Substitutions in a minibinder against an Erysipelothrix MazG-like protein

The target was an NTP pyrophosphohydrolase MazG-like domain-containing protein from Erysipelothrix.

Target sequence: MNVELFQQWVDTYYKKRGWSDLDIFIRVTFLFEEAGEVARSVRAIELGREDHESVDTDLKAELASEIGDVLGNLMVIANHYDLSFEDIFKMHVDKLDARYDAYIHKQQLHKNEKK

Starting binder sequence: MPFPSHEELLRRALEFLDEHREEFEEAFRNEEVAENVIAFFEAKLERARRRLERSGDDEYDRRVIRAKEEVLRRLREIREEARRQ

This is the structural model for those sequences.
Amino acid sequence: MNVELFQQWVDTYYKKRGWSDLDIFIRVTFLFEEAGEVARSVRAIELGREDHESVDTDLKAELASEIGDVLGNLMVIANHYDLSFEDIFKMHVDKLDARYDAYIHKQQLHKNEKK
Amino acid sequence: MPFPSHEELLRRALEFLDEHREEFEEAFRNEEVAENVIAFFEAKLERARRRLERSGDDEYDRRVIRAKEEVLRRLREIREEARRQ
Repeated sequence: MNVELFQQWVDTYYKKRGWSDLDIFIRVTFLFEEAGEVARSVRAIELGREDHESVDTDLKAELASEIGDVLGNLMVIANHYDLSFEDIFKMHVDKLDARYDAYIHKQQLHKNEKK
Repeated sequence: MPFPSHEELLRRALEFLDEHREEFEEAFRNEEVAENVIAFFEAKLERARRRLERSGDDEYDRRVIRAKEEVLRRLREIREEARRQ
């Protein structure tokens, strides 16, 4: 399943559940809750774990489930505003590429100033 | 940046609810919407309580449970106010 198909699935699922008419501020509140579940899940994985240890399979599955909930929430918000994740990904990659180019240019200026 | 705790994110949700109280009251005039939102947070609270039983007496999880209880109390207050309007 690719991102476009998943985004359409989320839209269909929410319509089936009668959740498509929820106020957008309610959606933002849900996003805060689901982000909290990710934060807790990451903490549960990392509590007492040493750097070289593998992650418990059940804890990984719980984190994957919480990440899915966050993604579903973000896709509902995106669908509300007619934003495709294809465009969102492109915009984000372009932003990060520009930041890296600026960082590299700044490093070159510092080298030239030490002549 | 440090990643915010689950309790901290729930506090921001409470601030958001308070900041937009009128919008939530309007949405909750639809009883089905109010029930769906409250049921969502009730399920999350029950899940958090089961996790605490499994993990033991972890103060992090106790603070999360208290914050979820606060969110639910606020949502129920909003529902009661919406019913009066």

Every structure and outcome described here was predicted by computation, and none was measured.

Trial 1 applied L9P+R54Y to the starting design, which served as the reference. Binder Leu9, in the first helix, rested on target Ala35 and Gly36, while binder Arg54 had no stable contact. The variant ranked lower. Pro9 reached only Gly36, and Tyr54 found no partner. Proline tends to disrupt helices and was the likelier cause, though the substitutions were not separated.

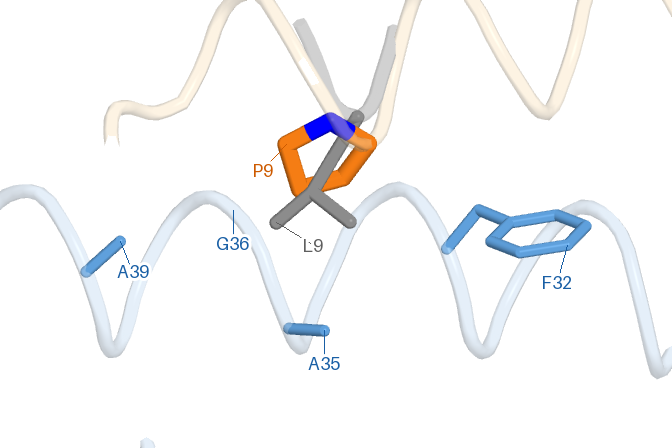
L9P near target Phe32, Ala35, Gly36 and Ala39, with the old side chain gray, the new one orange and the target's residues blue. Each close-up shows one of several predicted models, with close polar atoms joined by dashes; a bond that most other predictions lack is treated as absent in the text.

Trial 2 made F40Y in the binder's second helix, where Phe40 lay against target Phe30 and Glu33. The ranking hardly moved. Tyr40 kept both contacts and hydrogen-bonded to target Glu34, a gain perhaps offset by the cost of taking polar groups out of water.

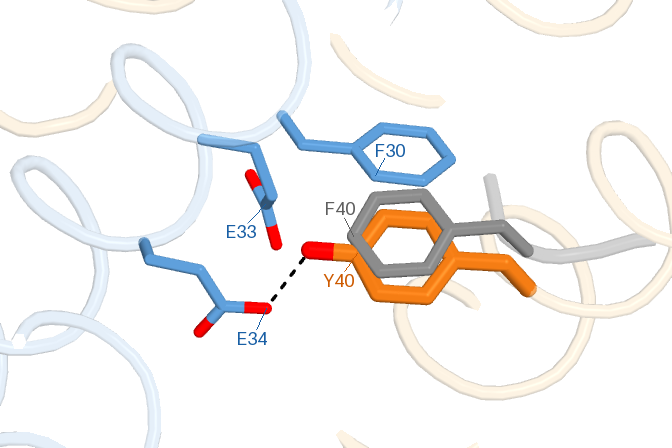
F40Y beside target Phe30, Glu33 and Glu34.

Trial 3 introduced E23R at a first-helix position touching target Phe25. This design came out ahead in the prediction and became the reference. Arg23 stayed on Phe25 and formed a salt bridge with target Asp23, while binder Phe16, Leu17 and Phe24 gained contact with target Thr29. A positive charge probably suited this acidic neighbor better than a negative one.

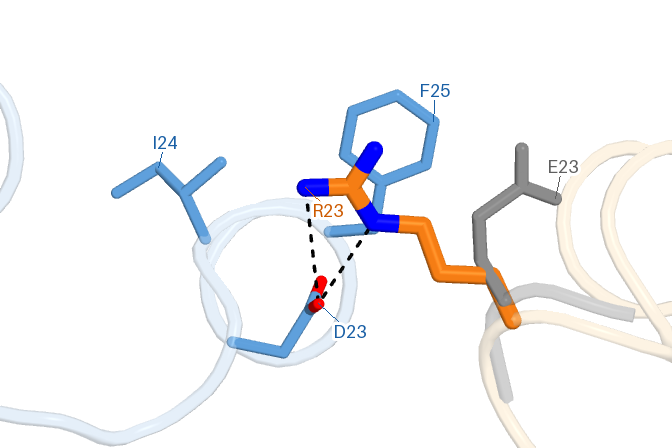
E23R with target Asp23, Ile24 and Phe25.

Trial 4 tested F24L, replacing a first-helix ring that spanned target Phe25, Ile26 and Thr29. The result was expected to be a weaker binder. Leu24 touched only Ile26, and binder Phe16 also lost Thr29. Leucine seemed too small to cover this largely hydrophobic patch.

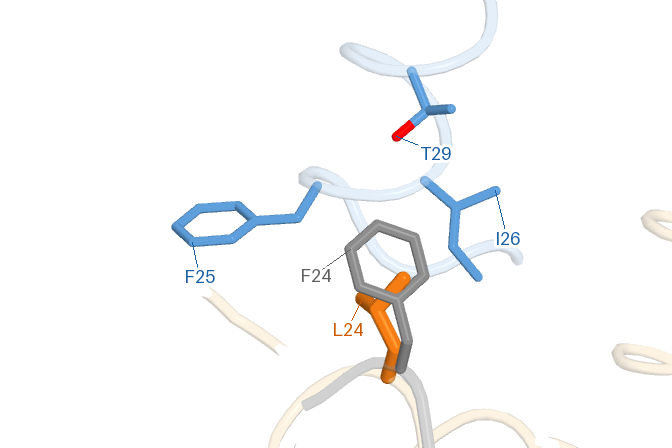
F24L against target Phe25, Ile26 and Thr29.

Trial 5 combined F16Y+V37W. Binder Phe16 sat on target Phe25, Val28, Thr29 and Phe32, and binder Val37, in the second helix, on target Ile26 and Phe30. The pair fell far behind in the prediction. Trp37 additionally reached target Leu22 and Arg27, but Tyr16 and binder Leu17 and Phe41 all lost Thr29. The bulky indole may have wedged the helices apart, although the new hydroxyl could also have contributed.

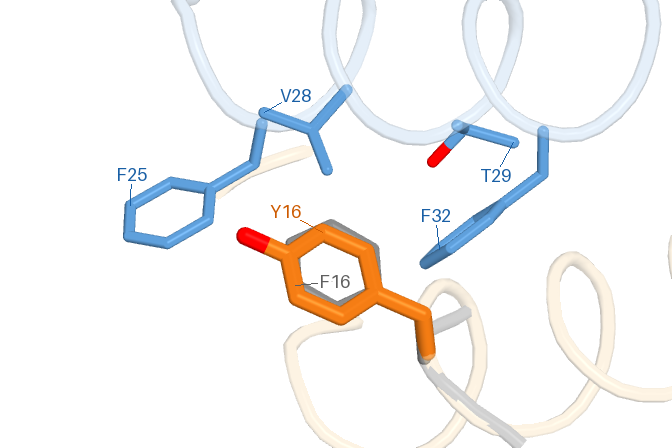
F16Y among target Phe25, Val28, Thr29 and Phe32.

Trial 6 made A27S, where the binder's first helix only grazed target Asp23 and Ile26. The design ranked about level with the reference. Ser27 was just as marginal a contact, which probably explained the indifference.

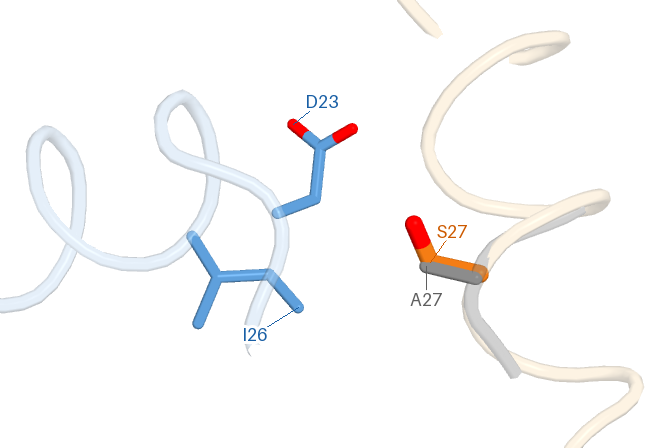
A27S near target Asp23 and Ile26.

Trial 7 tried L10F at a first-helix residue that just brushed target Glu33. By the model, this variant was less likely to bind. Phe10 settled on Glu33, but binder His6 lost target Glu37 and Arg40, and binder Leu9 lost target Gly36. The ring apparently displaced its neighbors.

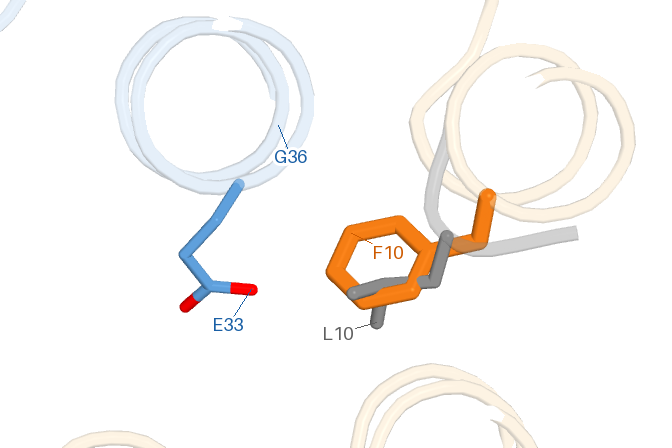
L10F with target Glu33 and Gly36.

Trial 8 paired F16T+R23H. Binder Phe16 covered target Phe25, Val28, Thr29 and Phe32, and binder Arg23 touched target Phe25 and formed a salt bridge with Asp23. The predicted standing was essentially unchanged. Thr16 retained only Phe25 and Val28, and His23 held Asp23 by a hydrogen bond instead. The contacts did not explain why these losses cost so little.

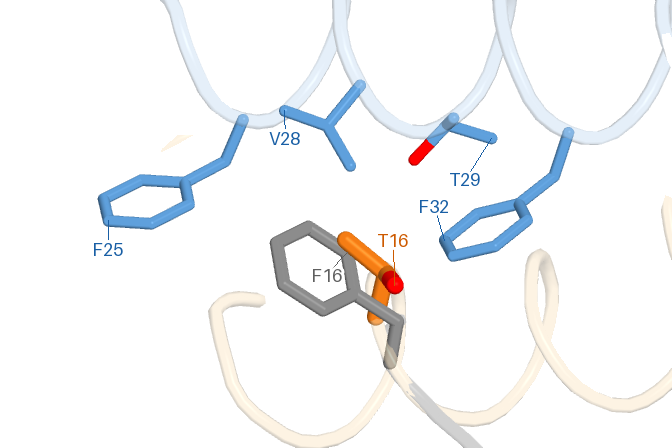
F16T beside target Phe25, Val28, Thr29 and Phe32.

Trial 9 put H6R+R12I into the first helix. Binder His6 hydrogen-bonded to the backbone of target Gly36 and touched Glu37 and Arg40, while binder Arg12 leaned on target Phe32. The variant ranked far lower. Ile12 kept Phe32, but Arg6 lost the hydrogen bond and sat close to target Arg40, which binder Tyr60 no longer touched. The lost bond and charge repulsion were plausible causes, though neither substitution was tested alone.

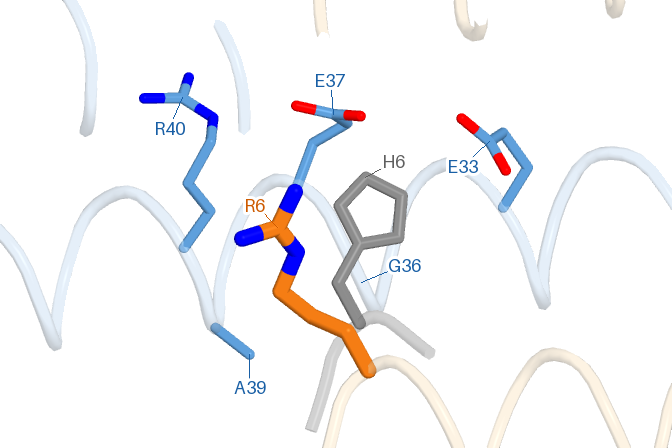
H6R near target Gly36, Glu37, Ala39 and Arg40.

Trial 10 brought in R12L+N36M. Binder Arg12 contacted target Phe32, and binder Asn36, in the second helix, contacted target Trp19. The design was expected to be a stronger binder and took over as the reference. Leu12 remained on Phe32, and Met36 reached target Leu22 as well as Trp19. Both matched nonpolar side chains to nonpolar surfaces, so either could have supplied the gain.

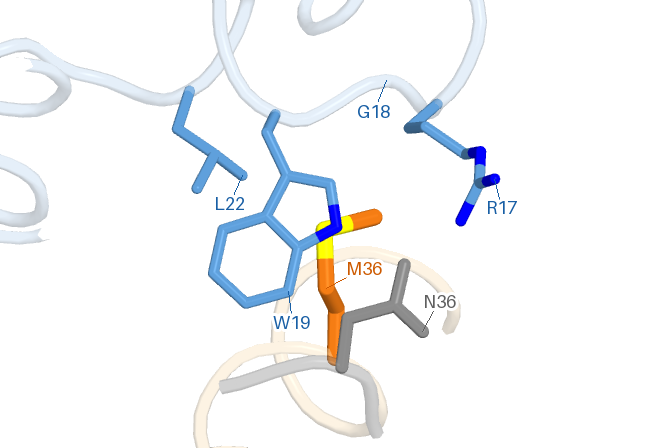
N36M with target Gly18, Trp19 and Leu22.

Trial 11 joined L9F+F16T+G56R. Binder Leu9 touched target Ala35 and Gly36, binder Phe16 covered target Phe25, Val28, Thr29 and Phe32, and binder Gly56, in a loop, had no lasting contact. The combination ranked higher, and all three substitutions were carried forward. Phe9 extended to target Phe32 and Ala39, Thr16 gave up Phe32, and Arg56 formed a salt bridge with target Asp51. Binder Lys44 and Arg51 also gained salt bridges to target Glu33 and Glu62, respectively. The new ring may have taken over Phe32 from the old one, but individual contributions were unresolved.

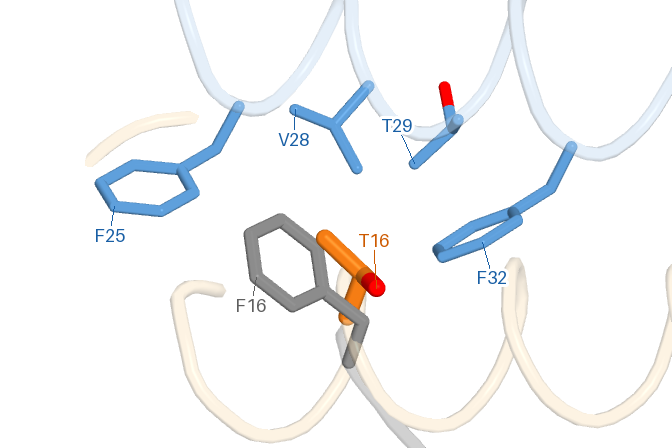
F16T against target Phe25, Val28, Thr29 and Phe32.

Trial 12 made A43S+E70A in the binder's second and third helices, where neither residue steadily touched the target. The prediction showed no real difference. Both replacements likewise stayed out of the interface.

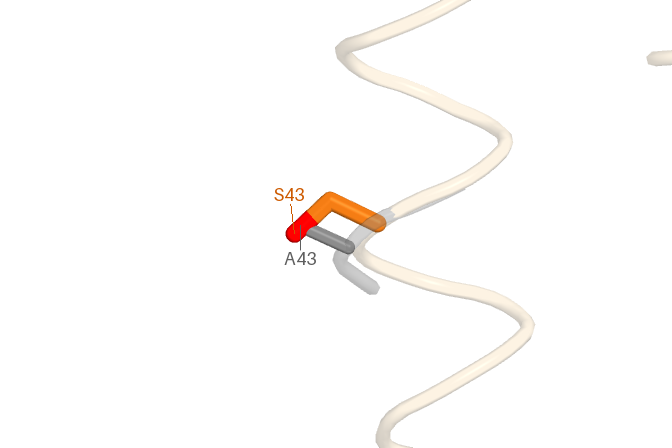
A43S, with no target residue near enough to be drawn.

Trial 13 tested M1G+F40Y. Binder Met1 had no stable partner, and binder Phe40 now lay on target Phe30, Glu33 and Glu34. The variant finished roughly even with the reference. Gly1 stayed free, and Tyr40 again hydrogen-bonded to Glu34, while binder Lys44 lost its salt bridge to Glu33. These changes may have balanced out.

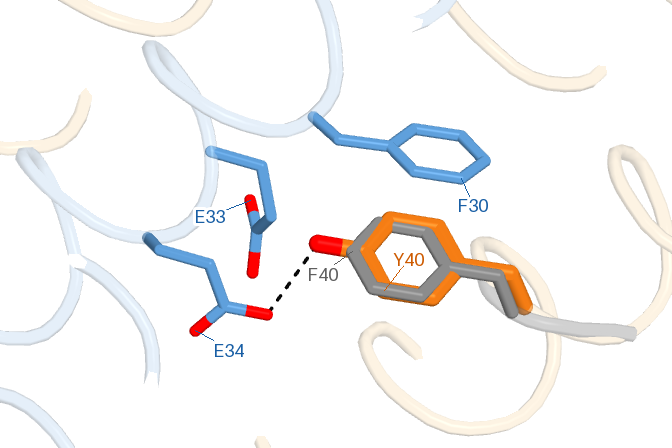
F40Y with target Phe30, Glu33 and Glu34.

Trial 14 applied F40Y alone to that same ring on target Phe30, Glu33 and Glu34. It too ranked about the same. The hydrogen bond to Glu34 again came with the loss of binder Lys44's bridge to Glu33. Across these backgrounds, the hydroxyl seemed to offer no net benefit.

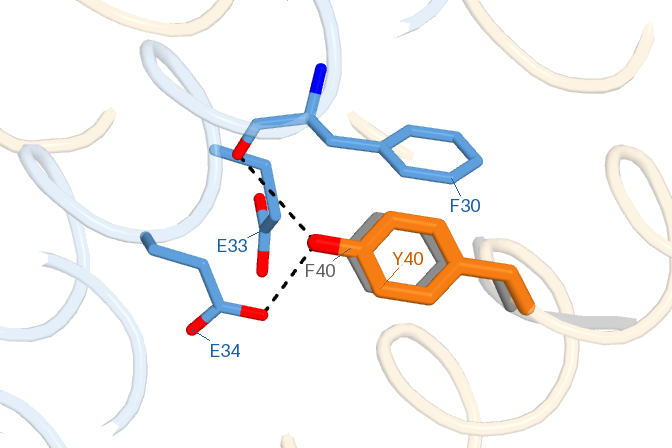
F40Y alone, beside target Phe30, Glu33 and Glu34.

Trial 15 made F9K, exchanging the binder ring that stretched over target Phe32, Ala35, Gly36 and Ala39. This design came out behind in the prediction. Lys9 reached only Ala35 and Gly36, and binder Arg51 lost its bridge to target Glu62. A flexible, charged side chain probably covered this nonpolar surface poorly.

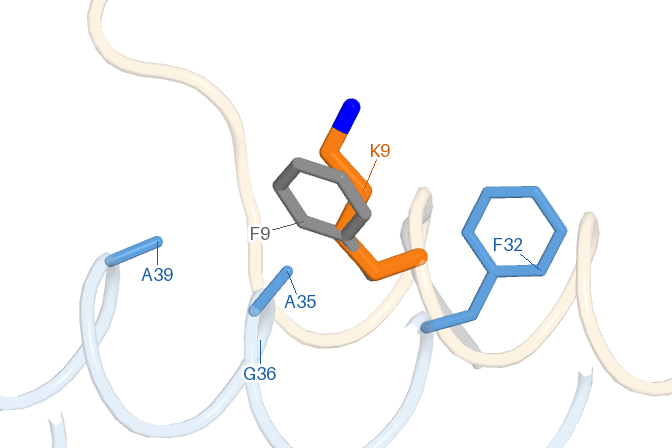
F9K over target Phe32, Ala35, Gly36 and Ala39.

Trial 16 combined F24Y+F41L. Binder Phe24 lay on target Phe25, Ile26 and Thr29, and binder Phe41, in the second helix, on target Thr29, Phe30 and Glu33. The model judged the variant much less likely to bind. Tyr24 hydrogen-bonded to Thr29 and the Phe25 backbone, but Leu41 scarcely reached Phe30, and binder Thr16 lost target Phe25 and Val28. Either substitution could have disturbed the central packing, and the new hydrogen bonds evidently did not compensate.

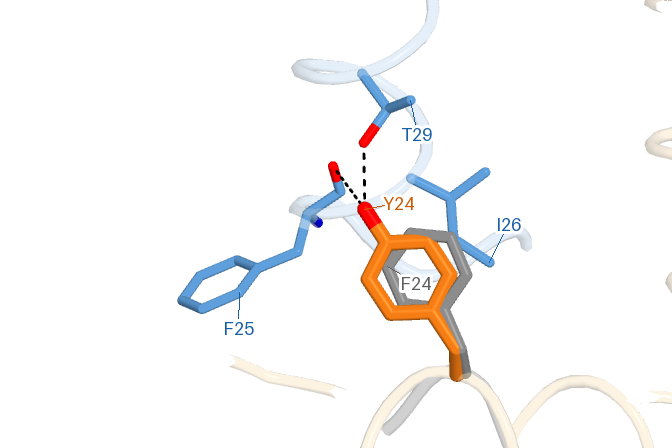
F24Y with target Phe25, Ile26 and Thr29.

Trial 17 tried F24L+F40R. Binder Phe24 covered target Phe25, Ile26 and Thr29, and binder Phe40 covered target Phe30, Glu33 and Glu34. The design was expected to be a far weaker binder. Arg40 formed salt bridges with both glutamates, but Leu24 lost Phe25 and Thr29, and binder Ala13, Thr16 and Phe41 also left Thr29. F24L had already ranked lower alone, and removing another ring may have deepened the loss.

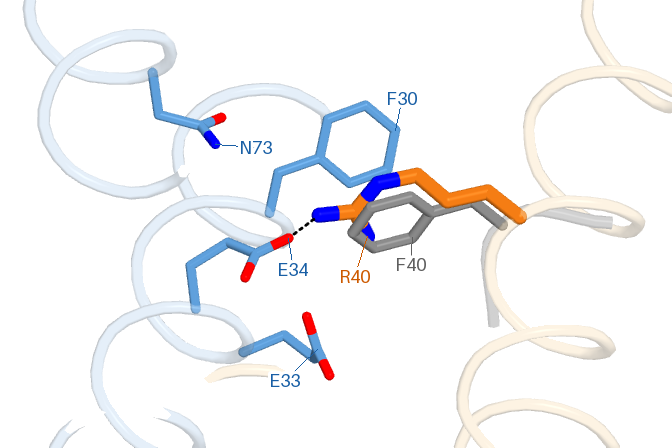
F40R near target Phe30, Glu33, Glu34 and Asn73.

The best design overall came from trial 11 and carried L9F+R12L+F16T+E23R+N36M+G56R. It ranked far higher than the start, with a confidently predicted interface.

Final binder sequence: MPFPSHEEFLRLALETLDEHRERFEEAFRNEEVAEMVIAFFEAKLERARRRLERSRDDEYDRRVIRAKEEVLRRLREIREEARRQ

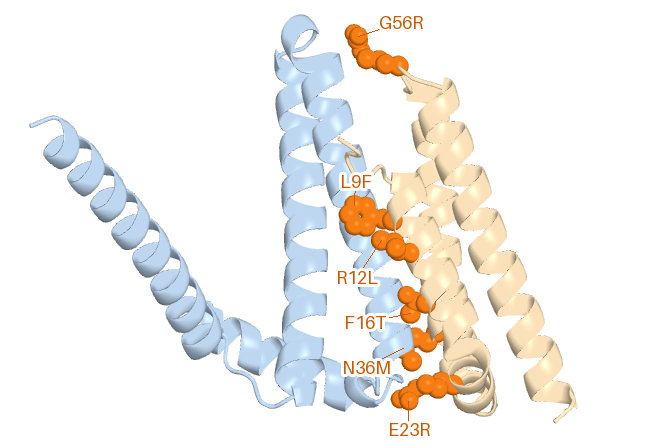
The final complex, with the target pale blue, the binder pale orange and the side chains that differ from the start as orange spheres.

The predictions favored a binder that covers the target's hydrophobic face with well-fitted side chains. At the center, binder Phe24 and Phe41 met target Phe25, Ile26, Thr29 and Phe30, alongside a compact Val37 and either phenylalanine or tyrosine at binder position 40. Binder Phe9 and Leu12 covered target Phe32, binder Met36 lay on target Trp19 and Leu22, and binder position 16 accepted threonine. Around this core, the favored design kept binder His6 on the backbone of target Gly36 and set positive residues against target acids: Arg23 with Asp23, Lys44 with Glu33 and Glu34, Arg47 with Glu66, Arg51 with Glu37 and Glu62, Arg56 with Asp51, and Lys68 with Glu33 and Glu37.

The predictions disfavored leucine at binder position 24, lysine at 9 and phenylalanine at 10. On the weaker evidence of paired substitutions, they also disfavored proline at 9, arginine at 6 or 40, tryptophan at 37, tyrosine at 16 or 24, and leucine at 41. Extra hydrogen bonds and salt bridges did not rescue designs that lost the central packing around target Thr29.